Researcher: The target is the bacterial S4 domain-containing protein YaaA: MAQRVKIETEYIQLQQFLKLINLVSSGGEAKEIIQQGIIKVNGEVEIRRGRKLYSNDSIIIEDVDEFIII

The starting nanobody, numbered sequentially, is: QVQLVESGGGLVQPGGSLRLSCAASGFTFSDYLMNWYRQVPGQGLEWVTSIFPKGTATYADSVKGRFTVSRDNPKSTVSLQMNSLKPEDTGVYYCMANVFRYGPISHWGQGTQVTVSS

Computed backbone of the complex, before any changes:
Amino acid sequence: MAQRVKIETEYIQLQQFLKLINLVSSGGEAKEIIQQGIIKVNGEVEIRRGRKLYSNDSIIIEDVDEFIII
Amino acid sequence: QVQLVESGGGLVQPGGSLRLSCAASGFTFSDYLMNWYRQVPGQGLEWVTSIFPKGTATYADSVKGRFTVSRDNPKSTVSLQMNSLKPEDTGVYYCMANVFRYGPISHWGQGTQVTVSS
């Protein structure tokens, strides 16, 4: 079941999302993780740390954890 | 009740190797992202490597090709093999566990000293 993550803005960037959920502490760390290709946004691998995430977007990490933006 | 205990630090000459270990207890280890950080004297914490629950590993540029992280989920341990050590690798190495499935939770070990010196 996807963990719902509320945002207070129209969107957040993927790197900001990773910091928000406490997966990373820095942009450099976020960049390295994102570029490894283990993150899918709406079912497709995403390697851009600046990818905008909107309400109802789905994020899956290492095919294990799923998040949905609300 | 949560514990992370690092071991394996020590004094080593440049070019040498060390293997750090982190033993975990008190939480569901296989759900956690496991991390190594280091604190270099006079600087803040520097991220070194992470290993995801299924074994995907990521590395800081400064250690790629020299360090290898691994985890043994049944034994609740994470290891860091450090080869070709340099004086700039000197620092206190911390094991850190975090998870996002149950909300943002992080746990830190107390650290193990690594000194690379002639």
């Amino acid at each position: 079941m996807a963990q719902r993550v509320k945002i207070e803005t129209e969107y957040i960037q993927l790197q900001q999302f990773l910091k928000l959920i406490n997966l990373v502490s820095s942009g450099g760390e976020a960049k390295e993780i994102i570029q490894q290709g283990i993150i899918k946004v709406n079912g497709e691998v995403e390697i851009r740390r600046g990818r905008k995430l909107y309400s109802n977007d789905s994020i899956i990490i290492e095919d294990v954890d799923e998040f949905i933006i609300i | 009740q949560v514990q992370l205990v690092e071991s394996g630090g020590g004094l080593v000459q440049p070019g040498g190797s060390l293997r750090l270990s982190c033993a975990a207890s008190g939480f569901t280890f296989s759900d956690y992202l496991m991390n190594w950080y280091r604190q270099v004297p006079g600087q803040g914490l520097e991220w070194v490597t992470s290993i995801f629950p299924k074994g995907t590993a990521t590395y800081a540029d400064s250690v790629k090709g020299r360090f290898t992280v691994s985890r043994d989920n049944p034994k609740s341990t994470v290891s860091l093999q450090m080869n070709s050590l340099k004086p700039e690798d000197t620092g206190v190495y911390y094991c850190m566990a975090n998870v996002f499935r149950y909300g943002p939770i992080s746990h830190w070990g107390q650290g193990t000293q690594v000194t690379v010196s002639s």

Modeller: All structures here are predicted, and every verdict on binding is computed from them rather than measured.

Researcher: What happens with methionine in place of the binder's Ser50, glutamine in place of Gly55, aspartate in place of Asn98 and threonine in place of Gly103?

Modeller: The modelled interface holds about level, so the starting design remains the parent. In CDR2, Met50 reaches target Ile33, but Gln55 loses glycine's backbone hydrogen bond to target Glu62. In CDR3, Asp98 loses a hydrogen bond to the backbone of target Asn22. Gains and losses may cancel.

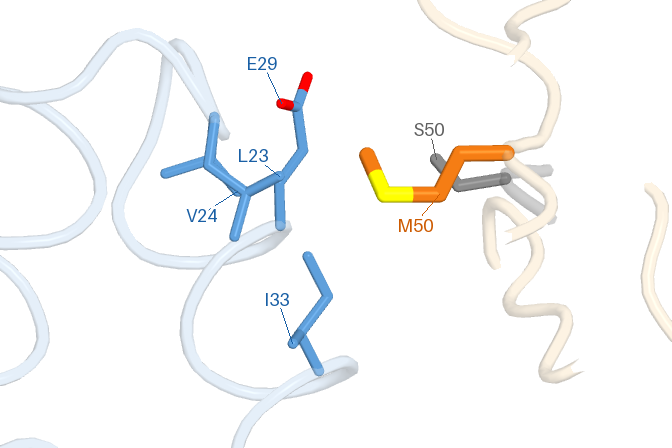
Methionine in place of Ser50 near target Glu29 and Ile33, with the old side chain gray, the new orange and target residues blue. Only one of the repeated predictions is pictured each time, with dashes for its possible hydrogen bonds; the text follows the consensus of the predictions, so the two can differ.

Researcher: And isoleucine in place of Leu33, tryptophan in place of Phe52, tyrosine in place of Thr58 and leucine in place of Pro104?

Modeller: This is a poorer predicted binder, with no reliable placement. The parent's Phe52 lies against target Leu23, Ile33, Ile38, Ile61 and Glu62, a largely hydrophobic patch, while Thr58 meets target Ile33 and Gln36. Two bulkier side chains might crowd that surface.

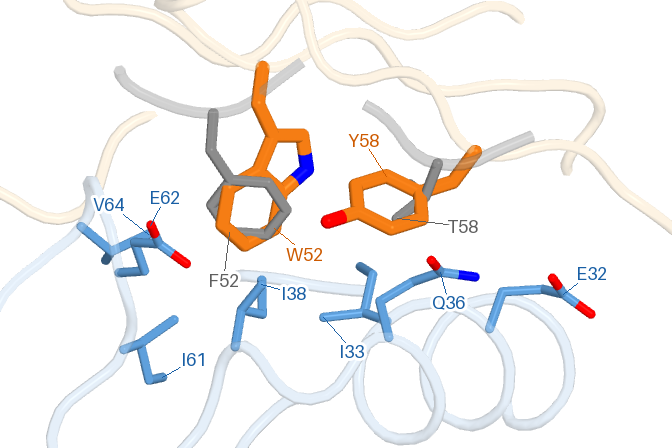
Tryptophan at 52 and tyrosine at 58, with target Ile33, Gln36 and Ile38.

Researcher: What about leucine in place of Phe52, aspartate in place of Lys54, isoleucine in place of Gly55 and arginine in place of Pro104?

Modeller: The modelled interface deteriorates sharply, leaving the binding position uncertain. The parent's Lys54 and Gly55 both hydrogen-bond through their backbones to target Glu62. Aspartate could be repelled by that acidic loop, and leucine offers the hydrophobic patch less surface than phenylalanine.

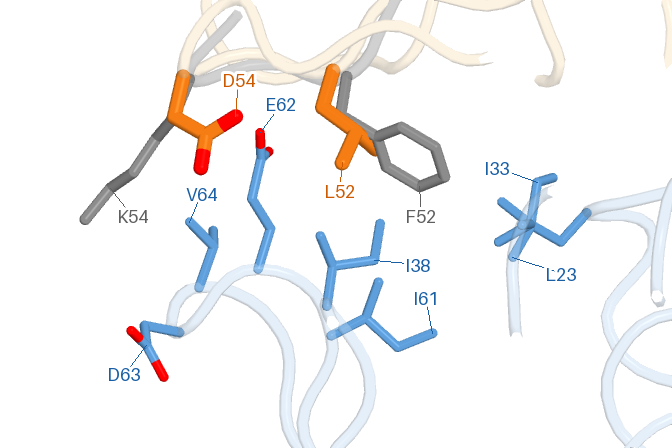
Leucine at 52 and aspartate at 54, with target Leu23, Ile38 and Glu62.

Researcher: Threonine in place of Ser50, methionine in place of Phe100, aspartate in place of Gly103 and phenylalanine in place of Ile105?

Modeller: Predicted binding is essentially unchanged, and the parent stays. In CDR3, Met100 keeps the backbone hydrogen bond to target Gln3 and contact with Leu23 and Asp65, trading Ile21 and Phe67 for Ile61. A ring seems dispensable here. The other replacements make little or no contact.

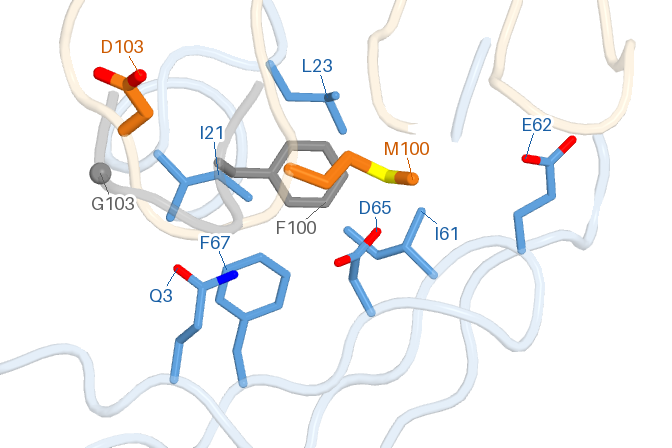
Methionine at 100 and aspartate at 103, with target Gln3, Leu23 and Ile61.

Researcher: How does tyrosine in place of Phe100 fare, with methionine in place of Arg101?

Modeller: The modelled interface deteriorates, and no dependable arrangement emerges. Tyrosine brings a hydroxyl toward the nonpolar target Ile21, Leu23 and Phe67. Methionine removes a positive charge that only grazed target Asp65. Either could matter.

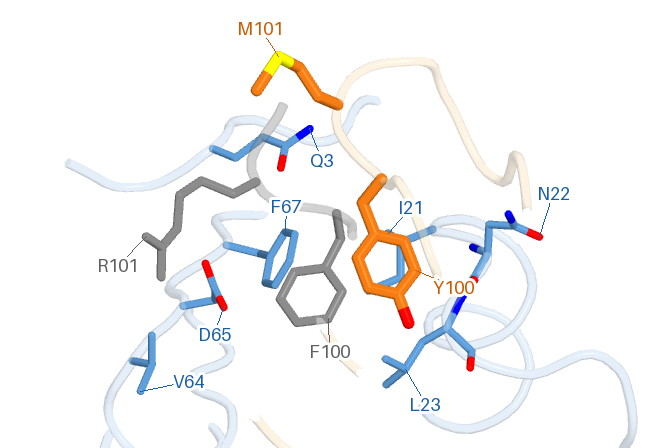
Tyrosine at 100 and methionine at 101, with target Ile21, Asp65 and Phe67.

Researcher: Isoleucine in place of Pro53, and tyrosine in place of Ser106?

Modeller: That makes a much poorer predicted binder, without a trustworthy placement. The original residues merely brush target Glu62 and Asn22, respectively, so contacts don't explain it. Proline's rigid backbone may help shape CDR2.

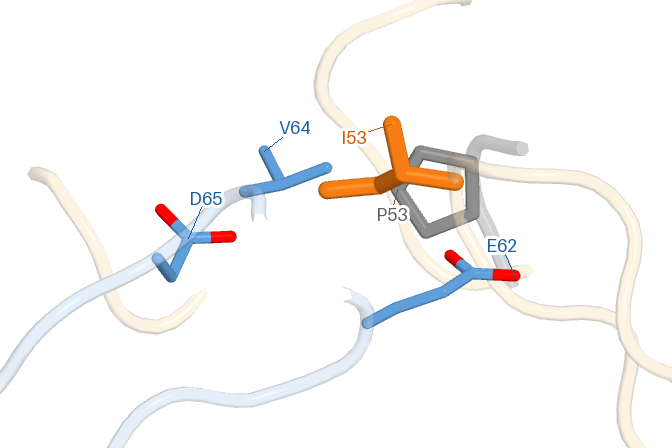
Isoleucine at 53, with target Glu62 and Val64.

Researcher: What of alanine in place of Ser50 and valine in place of Phe100?

Modeller: The modelled interface improves, and this becomes the parent. Val100 retains contact with target Gln3, Ile21, Leu23 and Phe67, exchanging Asp65 for Val64, so its neighbours are more uniformly hydrophobic. The binder's Lys54 gains a backbone hydrogen bond to target Asp63. Ala50 makes no lasting contact, though it could contribute indirectly.

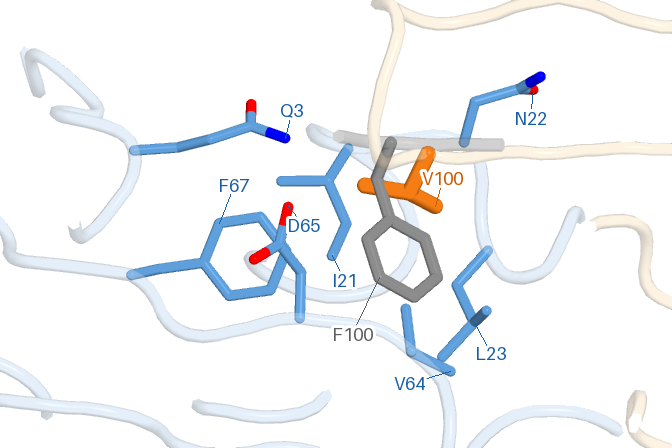
Valine at 100, with target Ile21, Leu23, Val64 and Phe67.

Researcher: Arginine in place of Pro53, with threonine in place of Pro104?

Modeller: Predicted binding is far poorer, and the complex is uncertain. In this parent, Pro53 rests on target Asp63 and Pro104 on target Asn22. Arginine might complement the acid, but losing both prolines could loosen two binding loops.

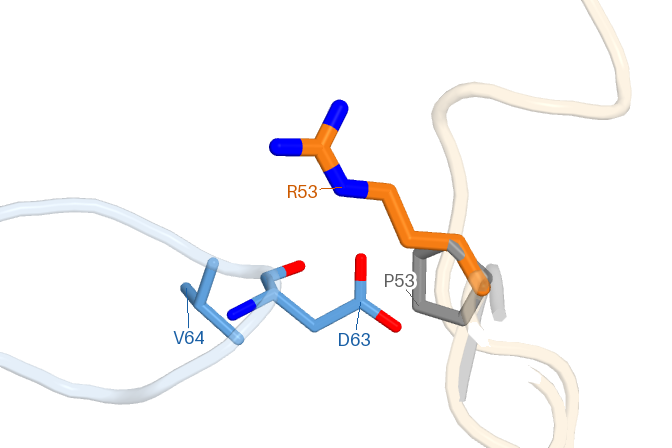
Arginine at 53, with target Asp63 and Val64.

Researcher: Glutamate in place of Thr58, and valine in place of Pro104?

Modeller: The modelled interface deteriorates greatly, with no convincing fit. Thr58 lies against a target helix at Glu32, Ile33 and Gln36, where another negative charge is plausibly unwelcome. Losing Pro104 may also contribute.

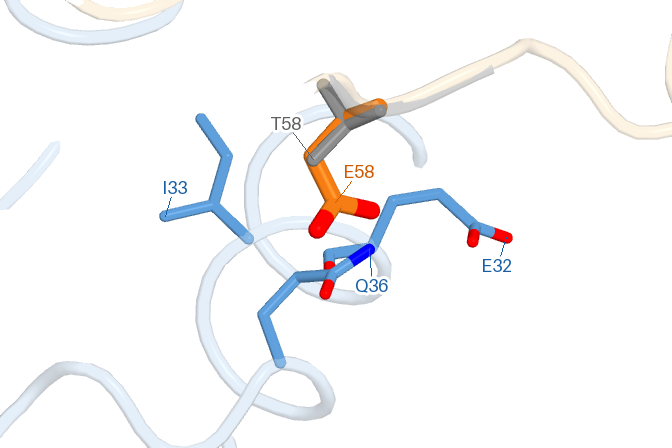
Glutamate at 58, with target Glu32, Ile33 and Gln36.

Researcher: And tyrosine in place of Phe52, with threonine in place of Ala57?

Modeller: This is a better predicted binder and the new parent. Tyr52 keeps target Ile38 and Val64, leaves Ile33, and adds Leu23 and Asp63. A ring with a polar tip may suit this boundary between hydrophobic and acidic surface. Thr57 loses alanine's backbone hydrogen bond to target Gln36, but the binder's Tyr59 gains one.

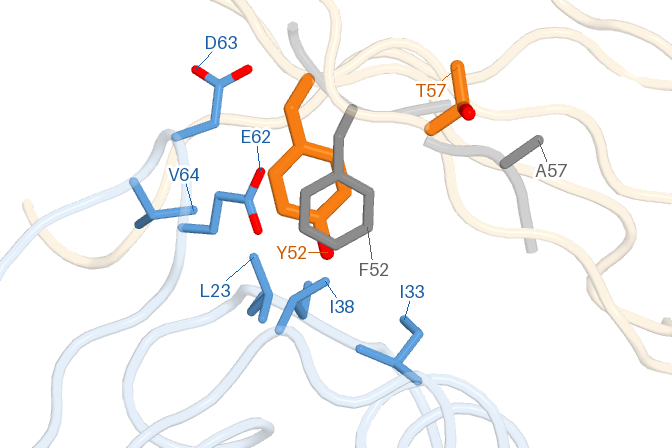
Tyrosine at 52 and threonine at 57, with target Leu23, Ile38 and Asp63.

Researcher: Threonine in place of Val99, and phenylalanine in place of Val100?

Modeller: The modelled interface deteriorates. Thr99 loses the backbone hydrogen bond to target Asn22. Phe100 keeps target Val64 and Phe67 and adds Asp65, but leaves Ile21 and Leu23, suggesting the ring now sits less snugly than valine.

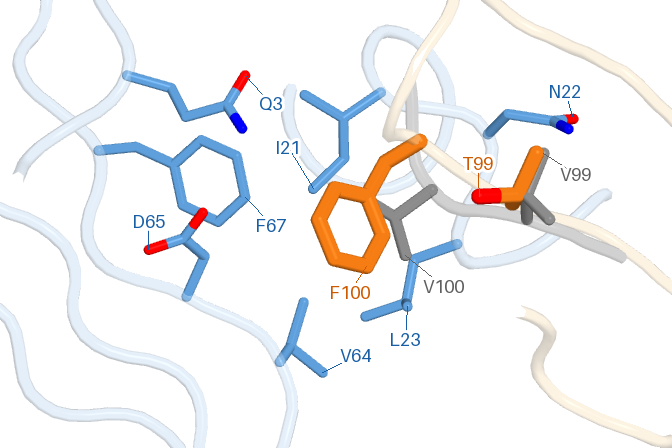
Threonine at 99 and phenylalanine at 100, with target Ile21, Asn22 and Leu23.

Researcher: What about phenylalanine in place of both Tyr52 and Val100?

Modeller: A much poorer predicted binder results. Phe52 keeps tyrosine's contacts and adds target Ile33, but Phe100 loses target Ile21 and Phe67. Binder hydrogen bonds to target Glu32, Gln36 and Glu62 also disappear. More aromatic packing at 52 apparently cannot offset those losses.

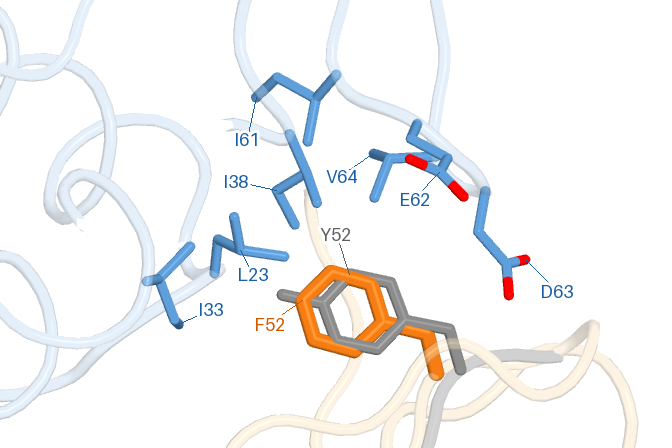
Phenylalanine at 52, with target Leu23, Ile33 and Asp63.

Researcher: Aspartate in place of Val99, with phenylalanine in place of Val100?

Modeller: Predicted binding is poorer. Asp99 lets go of target Asn22, and Phe100 touches only target Leu23 and Val64. Every return to phenylalanine on this parent loses target Ile21, which points toward valine, although a second replacement always accompanies it.

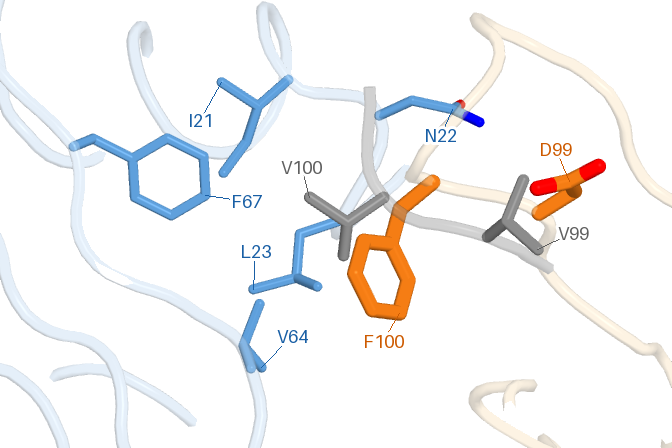
Aspartate at 99 and phenylalanine at 100, with target Asn22, Leu23 and Val64.

Researcher: Alanine in place of Leu33, leucine in place of Lys54, serine in place of Pro104 and threonine in place of Ser106?

Modeller: The modelled interface deteriorates markedly, and its geometry becomes unreliable. Lys54 packs against target Asp63 and bonds to it through the backbone. Leucine could keep that bond but offers no complementary charge. Pro104 is also gone, so the cause is unresolved.

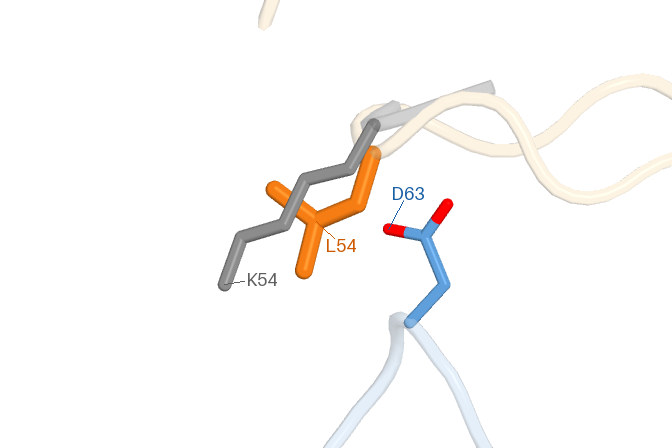
Leucine at 54, with target Asp63.

Researcher: Tryptophan in place of Tyr52, tyrosine in place of Lys54, phenylalanine in place of Tyr59 and isoleucine in place of Arg101?

Modeller: The design is a far poorer predicted binder, lacking a credible placement. Tryptophan may overfill the space between target Leu23, Ile38 and Val64, and two positive charges are removed from a binder facing an acidic loop.

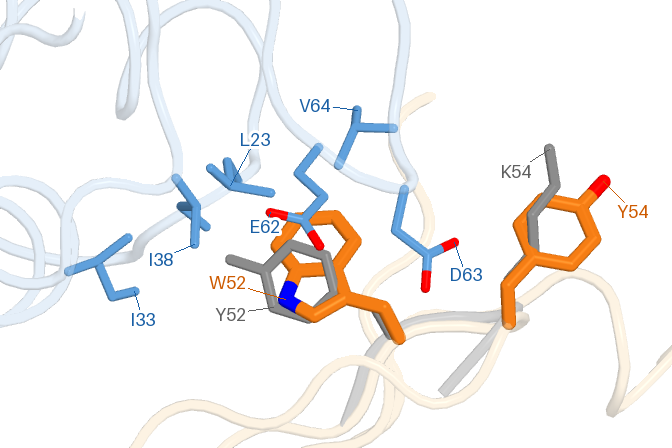
Tryptophan at 52 and tyrosine at 54, with target Ile38, Asp63 and Val64.

Researcher: Isoleucine in place of Leu33, and proline in place of Tyr59?

Modeller: The modelled interface improves, making this the parent. The binder's Ile33, in CDR1, brushes target Val64 as well as Leu23. Pro59 preserves the backbone hydrogen bond to target Gln36. Such small contact changes don't explain the gain.

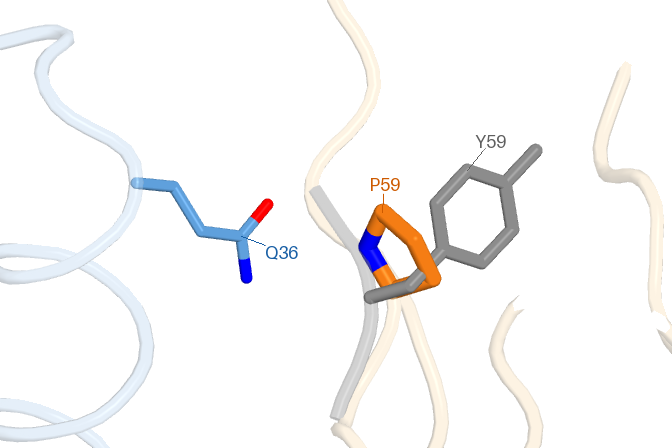
Proline at 59, with target Gln36.

Researcher: Serine in place of Ala50, tyrosine in place of Pro59, leucine in place of Asn98 and isoleucine in place of Val99?

Modeller: Predicted binding is better, and all four carry forward. Leu98 exchanges a hydrogen bond to target Asn22 for packing against target Leu23, plausibly extending the hydrophobic interface. The binder's Tyr52 also gains target Ile33. Ile99 makes no lasting contact, while the restored Ser50 and Tyr59 just graze the target helix, and the backbone bond to target Gln36 is lost.

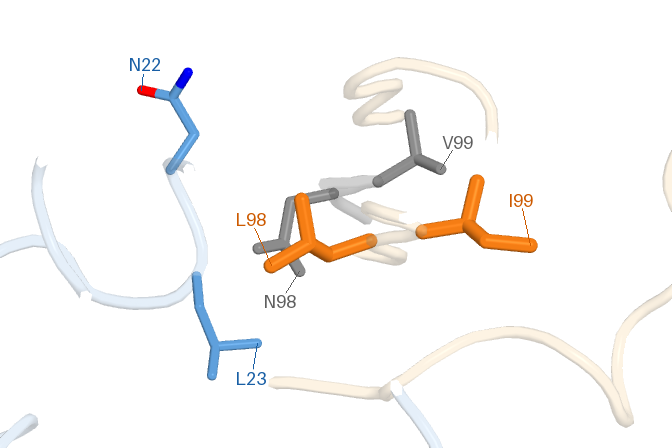
Leucine at 98 and isoleucine at 99, with target Asn22 and Leu23.

Researcher: Methionine in place of the binder's Ile33, and valine in place of Tyr52?

Modeller: The modelled interface deteriorates severely, with no reliable complex. Tyr52 spans target Leu23, Ile33, Ile38, Asp63 and Val64, a stretch valine is probably too short to cover. The binder's Ile33 has only light contacts, though its replacement may matter too.

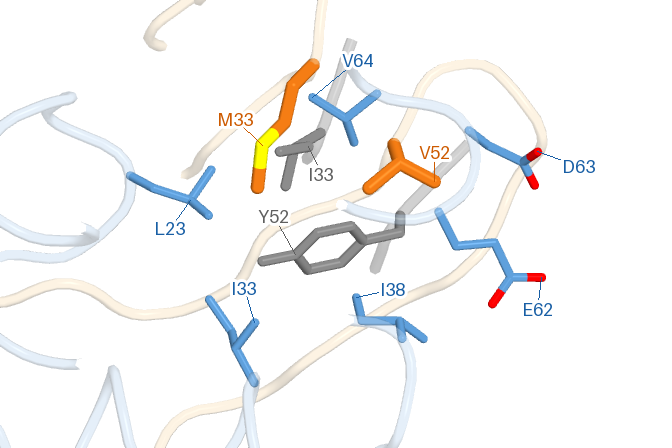
Methionine at 33 and valine at 52, with target Leu23, Ile38 and Val64.

Researcher: Which design is best overall?

Modeller: The one that introduces Leu98, a far better predicted binder than the start, with a confidently modelled interface: QVQLVESGGGLVQPGGSLRLSCAASGFTFSDYIMNWYRQVPGQGLEWVTSIYPKGTTTYADSVKGRFTVSRDNPKSTVSLQMNSLKPEDTGVYYCMALIVRYGPISHWGQGTQVTVSS

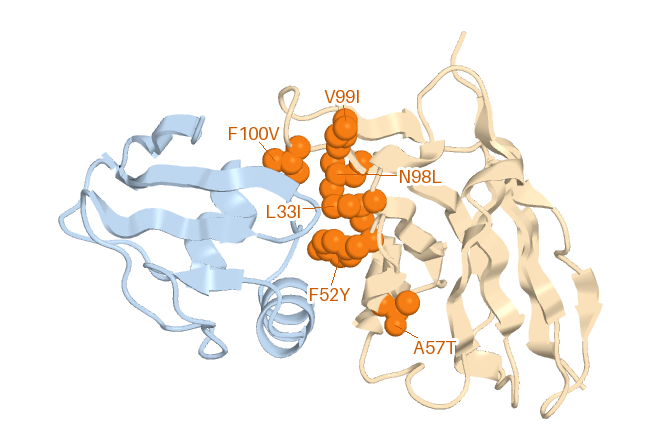
The final complex, target pale blue and binder pale orange, with side chains differing from the start as orange spheres.

Researcher: What does this target want from a binder?

Modeller: The predictions favor covering the hydrophobic patch around target Leu23 with tyrosine at binder position 52, leucine at 98 and compact valine at 100. Around it, they favor Pro53 and Lys54 against target Asp63, small uncharged threonines at 56 and 58 against the helix, Arg101 by target Gln3 and Asp65, and Pro104 on target Asn22. In the framework, Trp47 packs on the helix, Tyr37 hydrogen-bonds to target Ser25, and Lys64 forms a salt bridge with target Glu32.

They disfavor tryptophan or aliphatic residues at 52, a return to phenylalanine at 100, acids at 54 or 58, and losing Pro53 or Pro104. Because every replacement comes with others, these preferences remain inferences.